# Minibinder interface replacements against UPF0125 protein QT397_22835

The target was UPF0125 protein QT397_22835 from Gammaproteobacteria.

Target sequence: MTEEKTISVEVVYALPHEQRLMRLLVSEGTTAREALIRSGIPKEYPEVDPDTAKMGIFAQVLGSKGLPPAESYVLQPGDRVEVYRPLIADPKEARKQRAEKAKRMAEKKKGAEGTSA

Starting minibinder sequence: MLALKAKMDREVKSVKELRRFFKKNKKDFVKYAKENGKDFSEEDVKDLIEYNIDEYGGELLGIKMYLMAALQ

Backbone model:
């Protein structure tokens, strides 16, 4: 009887102002997709679908640049599966989103001060 | 390239240090993006850094993971 070996891995889902990080012991041969399922994150956050979610390992996106997709990537001890929300990868869009957020924060502040006066 | 990521993980433990690290390594960030098919200027990378700092509330792990994914 071969002794079953386990490895320690992490799964993280980063939200604005919150990170959901799970530390798991999984069997050798476990894939990134399987670790995501085992973490319970998809049950807690229904928008995370293990079959469609974009994932990475140490900031390397799975399924690109010669890396296997999440359903085929076999975890190594100490790997951290990173589950992404939809990315903002366009600097023009990033500038736009920051400008819109700053405008909303300024309008919210003005509104609060105006009503109190 | 993993060399930039490894250096960043070693040297950067805070948002302040992330901004300093970028200032010292601007060309390396641009080179990394270029190697991944992204023809970004230094200002483009800065905009992505500041967006992720603002969006993820100073949680360094989230900032780093989204930044590096955006440069790929």
């Amino acid at each position: 009887m071969t002794e079953e070996k386990t490895i320690s891995v992490e799964v993280v889902y980063a939200l604005p102002h919150e990170q959901r990080l799970m530390r798991l012991l999984v069997s050798e041969g476990t894939t990134a997709r399987e670790a995501l399922i085992r973490s319970g994150i998809p049950k807690e956050y229904p928008e995370v679908d293990p079959d469609t979610a974009k994932m990475g390992i140490f900031a390397q996106v799975l399924g690109s640049k010669g890396l296997p997709p999440a359903e085929s990537y076999v975890l190594q001890p100490g790997d951290r599966v990173e589950v992404y929300r939809p990315l903002i990868a366009d600097p023009k869009e990033a500038r736009k989103q920051r400008a819109e957020k700053a405008k909303r924060m300024a309008e919210k502040k003005k509104g609060a001060e105006g009503t109190s006066a | 390239m993993l060399a930039l990521k490894a250096k960043m993980d070693r040297e950067v433990k805070s948002v302040k240090e992330l901004r300093r690290f970028f200032k010292k390594n601007k060309k390396d960030f641009v080179k990394y993006a270029k190697e991944n098919g992204k023809d970004f200027s230094e200002e483009d990378v800065k905009d992505l850094i500041e967006y992720n700092i603002d969006e993820y509330g100073g949680e360094l792990l989230g900032i780093k993971m989204y930044l590096m994914a955006a440069l790929q």

The structures and binding effects described here all came from prediction rather than measurement.

## Helix 3 and the flanking contacts

D47I/D54P was predicted to make the binder less potent than the starting design, which remained the incumbent. Binder Asp47 had formed a salt bridge with target Arg95, and binder Asp54 a backbone hydrogen bond with target Lys101. The mutant could not be placed reliably on the target. Losing acids beside a basic target helix and putting proline into binder helix 3 were both plausible causes.

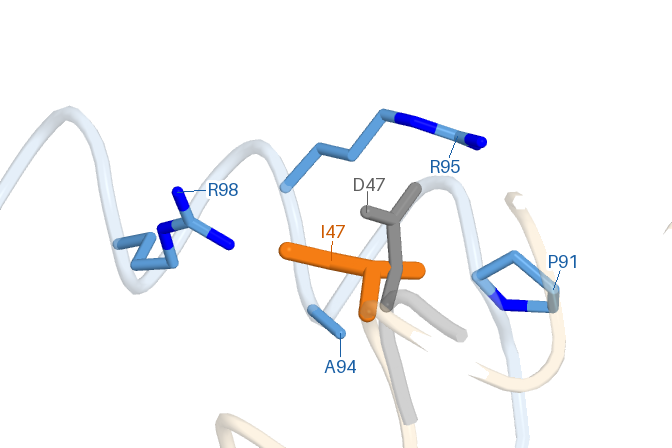
D47I near target Pro91, Ala94, Arg95 and Arg98, with the old side chain gray, the new one orange and target residues blue. The close-ups each come from a single predicted structure, whose polar contacts are dashed; the text follows the consensus of the predictions, so the two can differ.

Taken as a pair, L2F/G62Y was expected to bind about as tightly as the incumbent and was not kept. Binder Phe2 rested against target Gln60, which leucine had only grazed. Binder Tyr62 lay against target Val12, Ala14 and Gln19 and, like the glycine, hydrogen-bonded to Gln19. Binder Glu59 and Met65 lost their packing on that same patch, so the ring may simply have traded old contacts for new.

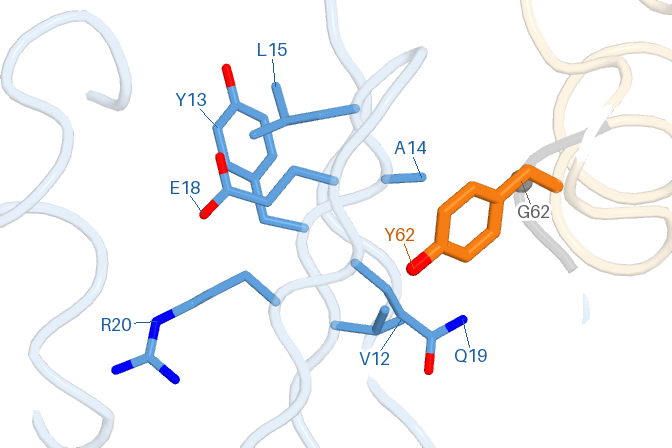
G62Y beside target Val12, Ala14 and Gln19.

Next, N52Y versus the incumbent: the mutant was predicted to bind tighter, and it took over. Binder Asn52 had made no lasting target contact, whereas Tyr52 hydrogen-bonded to the backbone of target Ile88. The longer side chain probably bridged a gap that asparagine could not, and the gain came even though binder Glu59 and Gly62 lost contacts with target Gln19.

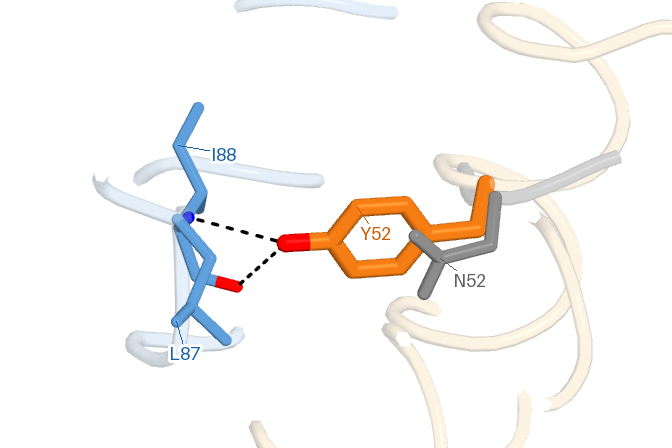
N52Y next to target Leu87 and Ile88.

Under Y51M/Y52R, the modelled interaction was strongly disfavoured, and the pair was dropped. Binder Tyr51 had nestled among target Ile88, Ala94, Gln97 and Arg98, while binder Tyr52 held the Ile88 backbone. No trustworthy bound arrangement emerged for the mutant. Removing both rings probably dismantled this patch, though the blame could not be divided between them.

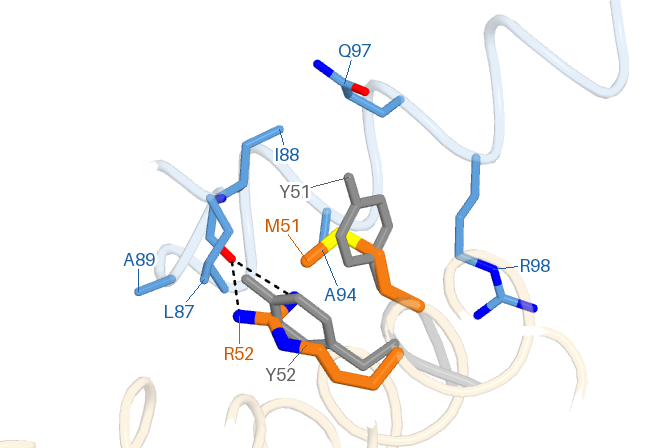
Y51M/Y52R among target Ile88, Ala94, Gln97 and Arg98.

## The binder's termini and the loop before helix 4

According to the prediction, K5L bound much like the incumbent, so lysine stayed. Binder Lys5 had touched target Ala59 and hydrogen-bonded to target Gln60, whereas leucine only leaned against Gln60. Either the hydrogen bond was worth little, as is common where water competes, or the new packing made up for it.

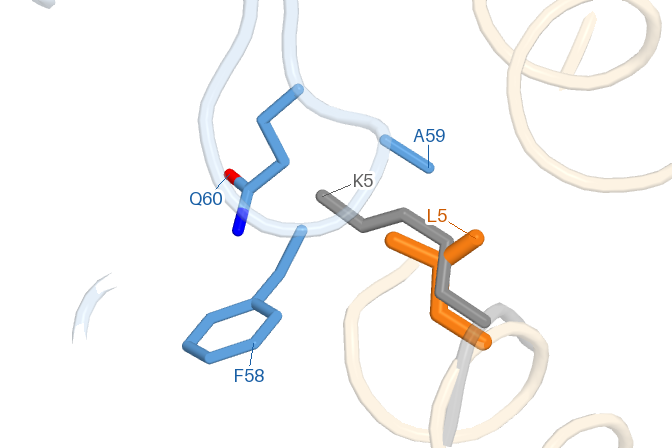
K5L beside target Phe58, Ala59 and Gln60.

Against the target, A69K performed worse than the incumbent in the model and was set aside. Binder Ala69, on helix 4, had fitted against target Tyr84 and Leu87. Lysine kept Tyr84 but exchanged Leu87 for target Val61, and contacts shifted elsewhere, with binder Met65 leaving target Ala14. A long, charged chain probably fitted poorly on this largely nonpolar surface.

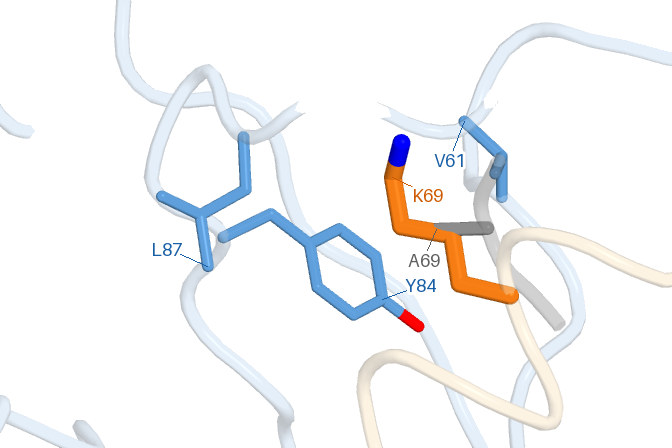
A69K among target Val61, Tyr84 and Leu87.

L2S was predicted to render the binder more potent than the incumbent and was carried forward alongside N52Y. Neither leucine nor serine at this binder position touched the target consistently, so the contacts did not explain the gain. A small polar residue may simply have suited the chain end better.

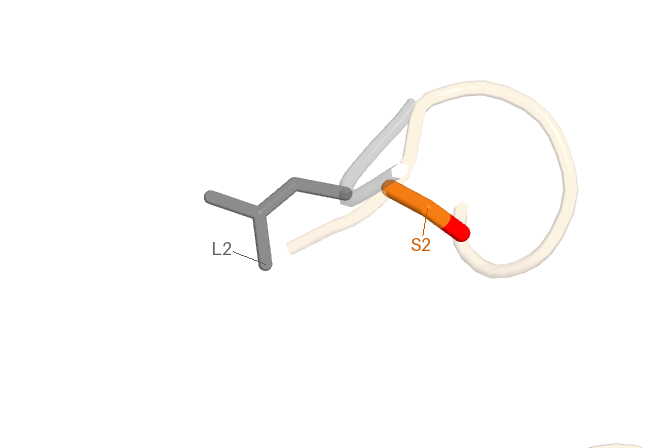
L2S, with no target residue close enough to be drawn.

Taken alone, D9E was expected to bind about as tightly as the incumbent and was not adopted. Neither acid at this position in binder helix 1 engaged the target steadily. Binder Lys5 picked up a hydrogen bond to the backbone of target Phe58, without evident benefit.

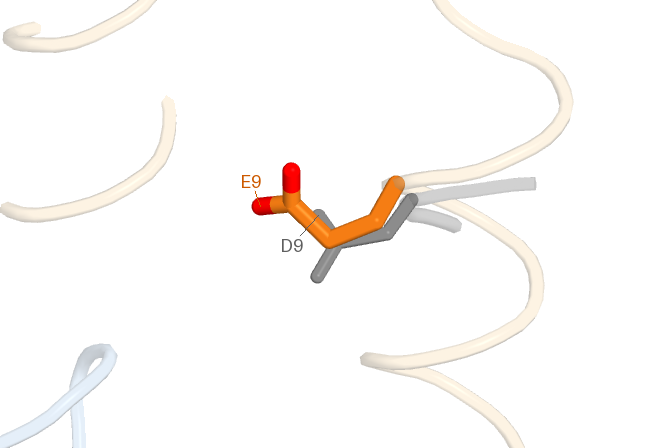
D9E, with no target residue near enough to show.

Then K5Y/E59S versus the incumbent: the mutant was computed to bind far tighter, and both replacements were kept. Binder Tyr5 retained the lysine's packing against target Phe58 and Ala59 and added a hydrogen bond to target Arg80. Binder Glu59 had lain against target Glu18, whereas Ser59 hydrogen-bonded to target Gln19. Each replacement may have relieved a like-charge pairing while adding a polar contact, but neither was tested alone. Binder Met1 and Tyr52 also settled against target Phe58 and Leu87, respectively.

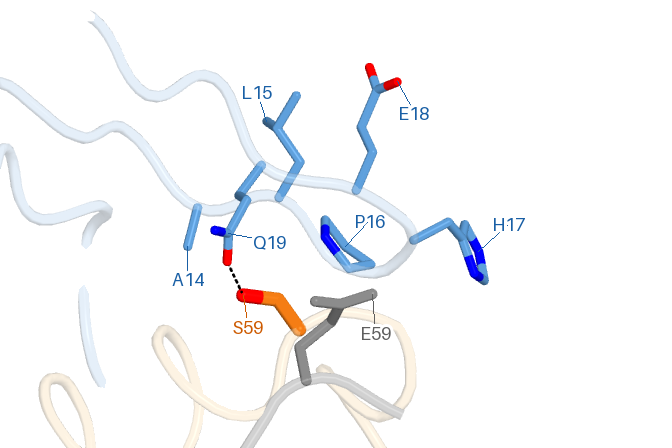
E59S beside target Pro16, His17, Glu18 and Gln19.

## Helices 2 and 3 and the adjoining loop

Under Y51K, predicted binding was heavily disfavoured, and the incumbent stood. The ring of binder Tyr51 had spanned target Ile88, Ala94, Gln97 and Arg98, but lysine reached only Ala94. Binder Tyr52 also lost its hydrogen bond to target Ile88, and binder Asp54 and Glu55 lost their bonds to target Lys101. The broad ring apparently supported its neighbours too, and a positive charge near target Arg98 may have added to the cost.

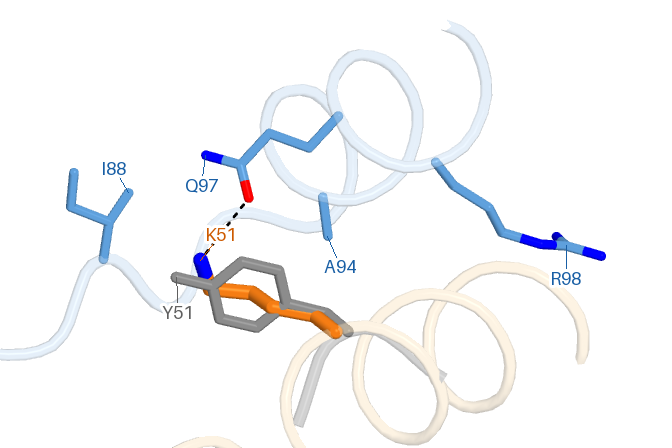
Y51K facing target Ile88, Ala94, Gln97 and Arg98.

According to the prediction, N36I bound worse than the incumbent, so asparagine stayed. Binder Asn36, on helix 2, had both packed against and hydrogen-bonded to target Lys65. Isoleucine retained packing and a backbone hydrogen bond, but its hydrocarbon side chain was presumably a poorer partner for lysine than an amide. Binder Met68 and Gln72 also lost contacts with target Ala59.

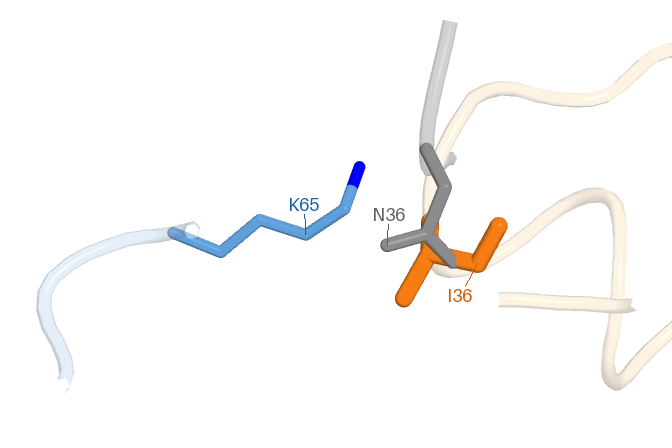
N36I next to target Lys65.

In modelled binding, Y56M performed worse than the incumbent and was discarded. Binder Tyr56, in the loop after helix 3, had covered target Leu15, Pro16 and Arg85 and hydrogen-bonded to that arginine. Methionine lay against target Ala14 and Leu87 instead, and binder Tyr66 lost its bond to the Ala14 backbone. Although hydrogen bonds formed elsewhere, a flexible nonpolar chain seemed unable to stand in for the ring and hydroxyl.

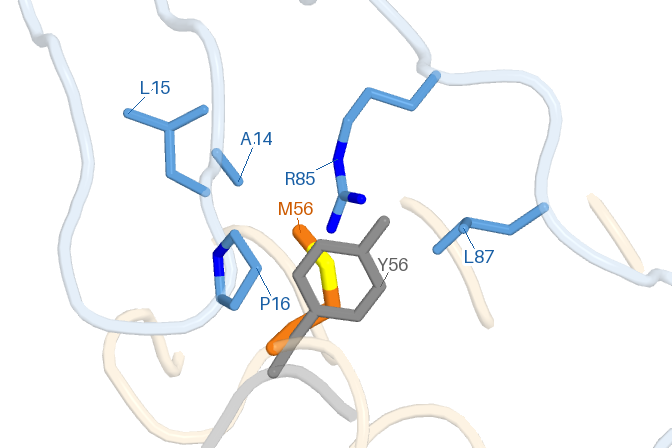
Y56M among target Ala14, Leu15, Pro16, Arg85 and Leu87.

## The face of helix 4

A69M was predicted to leave the binder less potent than the incumbent, and alanine was retained. Binder Ala69 had touched only target Tyr84 in this background, and methionine extended to target Ala59 and Val61 as well. However, binder Met65 came away from target Val12, and binder Tyr66 lost its bond to the target Ala14 backbone. Together with A69K, this suggested a problem of bulk rather than charge alone.

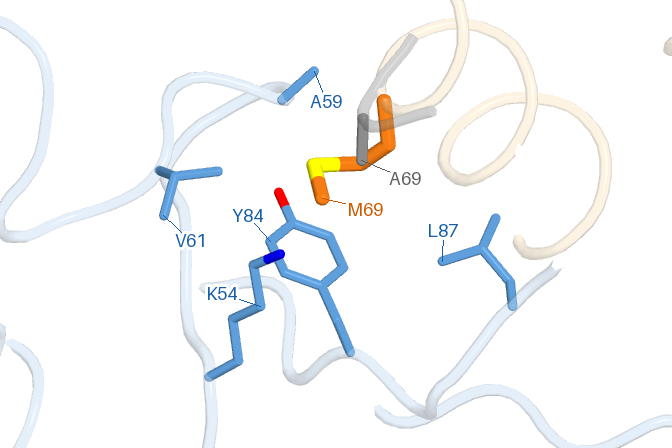
A69M near target Ala59, Val61, Tyr84 and Leu87.

Taken alone, A70L was expected to bind less tightly than the incumbent and was passed over. At this binder position, alanine and leucine both met target Ala89, so the extra bulk found no new partner. Meanwhile, binder Asn36 and Met68 lost packing with target Lys65 and Ala59, respectively, perhaps because leucine nudged the surfaces apart.

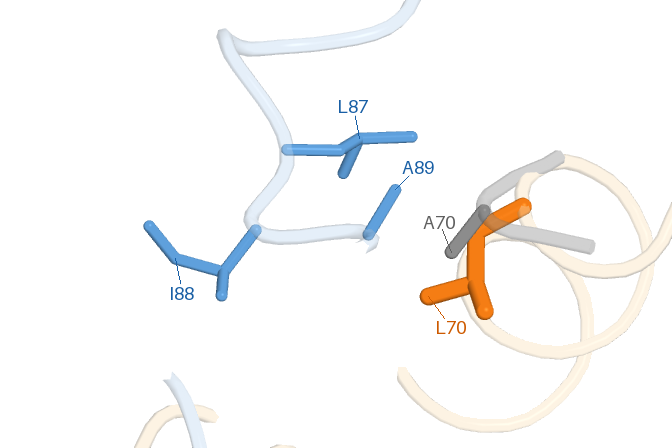
A70L beside target Leu87, Ile88 and Ala89.

As for L61G versus the incumbent, the mutant was predicted to bind far more weakly and was rejected. Binder Leu61 had sat among target Val12, Gln19 and Arg80, where glycine made no stable contact. Binder Gly58 also lost its backbone pairing with target Pro16, and binder Met65 left target Val12. Glycine probably opened a cavity and may also have loosened helix 4.

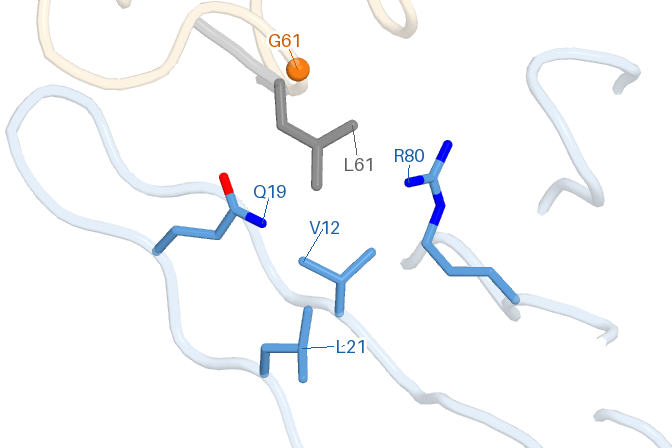
L61G facing target Val12, Gln19, Leu21 and Arg80.

## Around the target's basic helix and the loop leading into it

Under E55T, the computed interaction was essentially unaffected, and the incumbent remained. Binder Glu55 had formed a salt bridge with target Lys101, while threonine only brushed that lysine and target Pro16. Binder Asp54 switched its own salt bridge from target Arg98 to Lys101, so the neighbouring acid may have covered the loss.

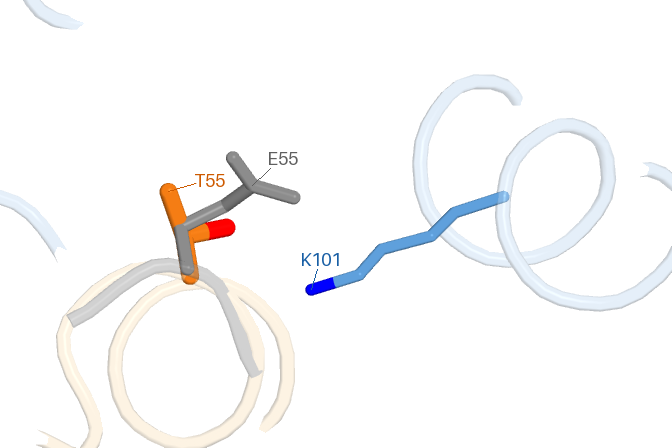
E55T next to target Lys101.

According to the prediction, D54R/Y66I bound far worse than the incumbent, and neither replacement was kept. Binder Asp54 had bonded to target Arg98 and Lys101, whereas Arg54 merely lay against Arg98, bringing like charges together. Binder Tyr66 had hydrogen-bonded to the target backbone at Ala14 and Val83 and packed against target Ala14, Tyr84, Arg85 and Leu87. Isoleucine kept only Tyr84. Either change could have been costly, and their shares were not resolved.

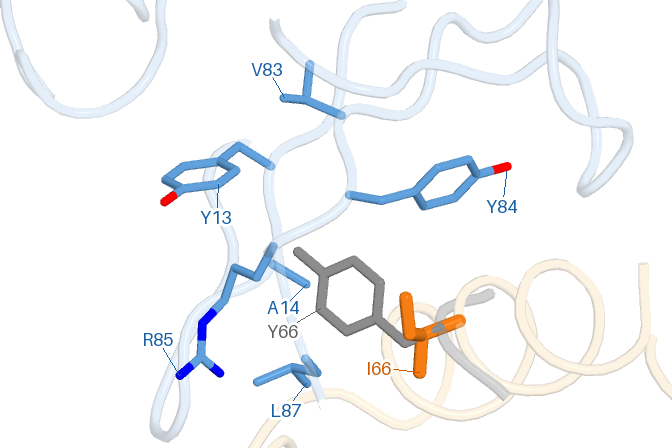
Y66I among target Ala14, Val83, Tyr84, Arg85 and Leu87.

Against the target, F40W was modelled to perform far worse than the incumbent and was not retained. Phenylalanine and tryptophan in this binder loop both rested on target Pro91, and binder Tyr5 and Tyr66 even gained hydrogen bonds. The contacts therefore did not account for the drop, although the larger ring may have strained the loop.

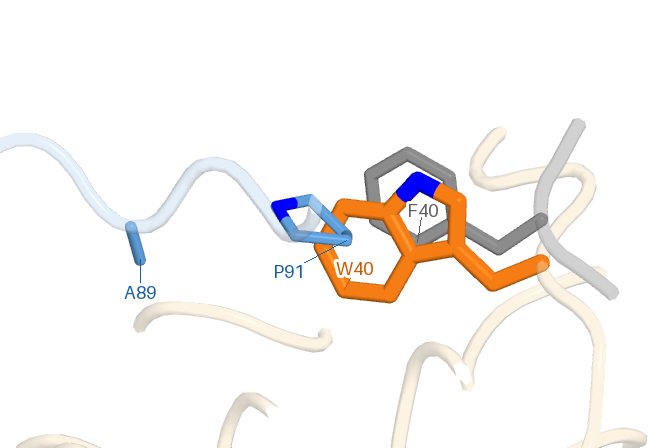
F40W beside target Ala89 and Pro91.

## The interface as a whole

The best design was L2S/K5Y/N52Y/E59S, which had a confidently modelled interface and was predicted to bind far better than the start.

Its sequence: MSALYAKMDREVKSVKELRRFFKKNKKDFVKYAKENGKDFSEEDVKDLIEYYIDEYGGSLLGIKMYLMAALQ

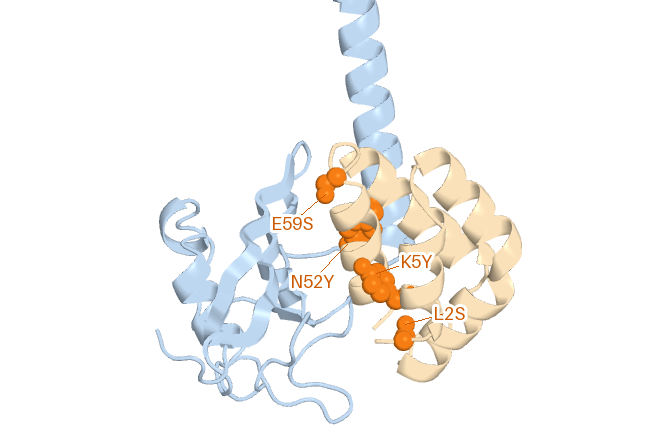
The whole final complex, with the target pale blue, the binder pale orange and the side chains that differ from the start as orange spheres.

The predictions favoured a binder that laid tyrosines along the target surface. Binder Tyr51 supplied broad packing between target Ile88 and Arg98, binder Tyr52 reached the Ile88 backbone, and binder Tyr56 engaged target Pro16 and Arg85. Binder Tyr66 appeared to serve similarly, though it was only replaced as part of a pair. Binder Tyr5 and Ser59 were favoured together, with hydrogen bonds to target Arg80 and Gln19.

Elsewhere on the binder, the models preferred a hydrophobic leucine at 61, small alanines at 69 and 70, phenylalanine over tryptophan at 40, a polar amide at 36 and serine over leucine at 2. Acids on binder helix 3 complemented target Arg95, Arg98 and Lys101, although binder Glu55 could give way to threonine without predicted cost.

The predictions argued against stripping the binder's interface rings, cutting Leu61 back to glycine, or enlarging positions 40, 69 and 70, even when a larger side chain reached more of the target. Less certainly, they also argued against proline or added positive charge on the face of helix 3 that met the target's basic helix.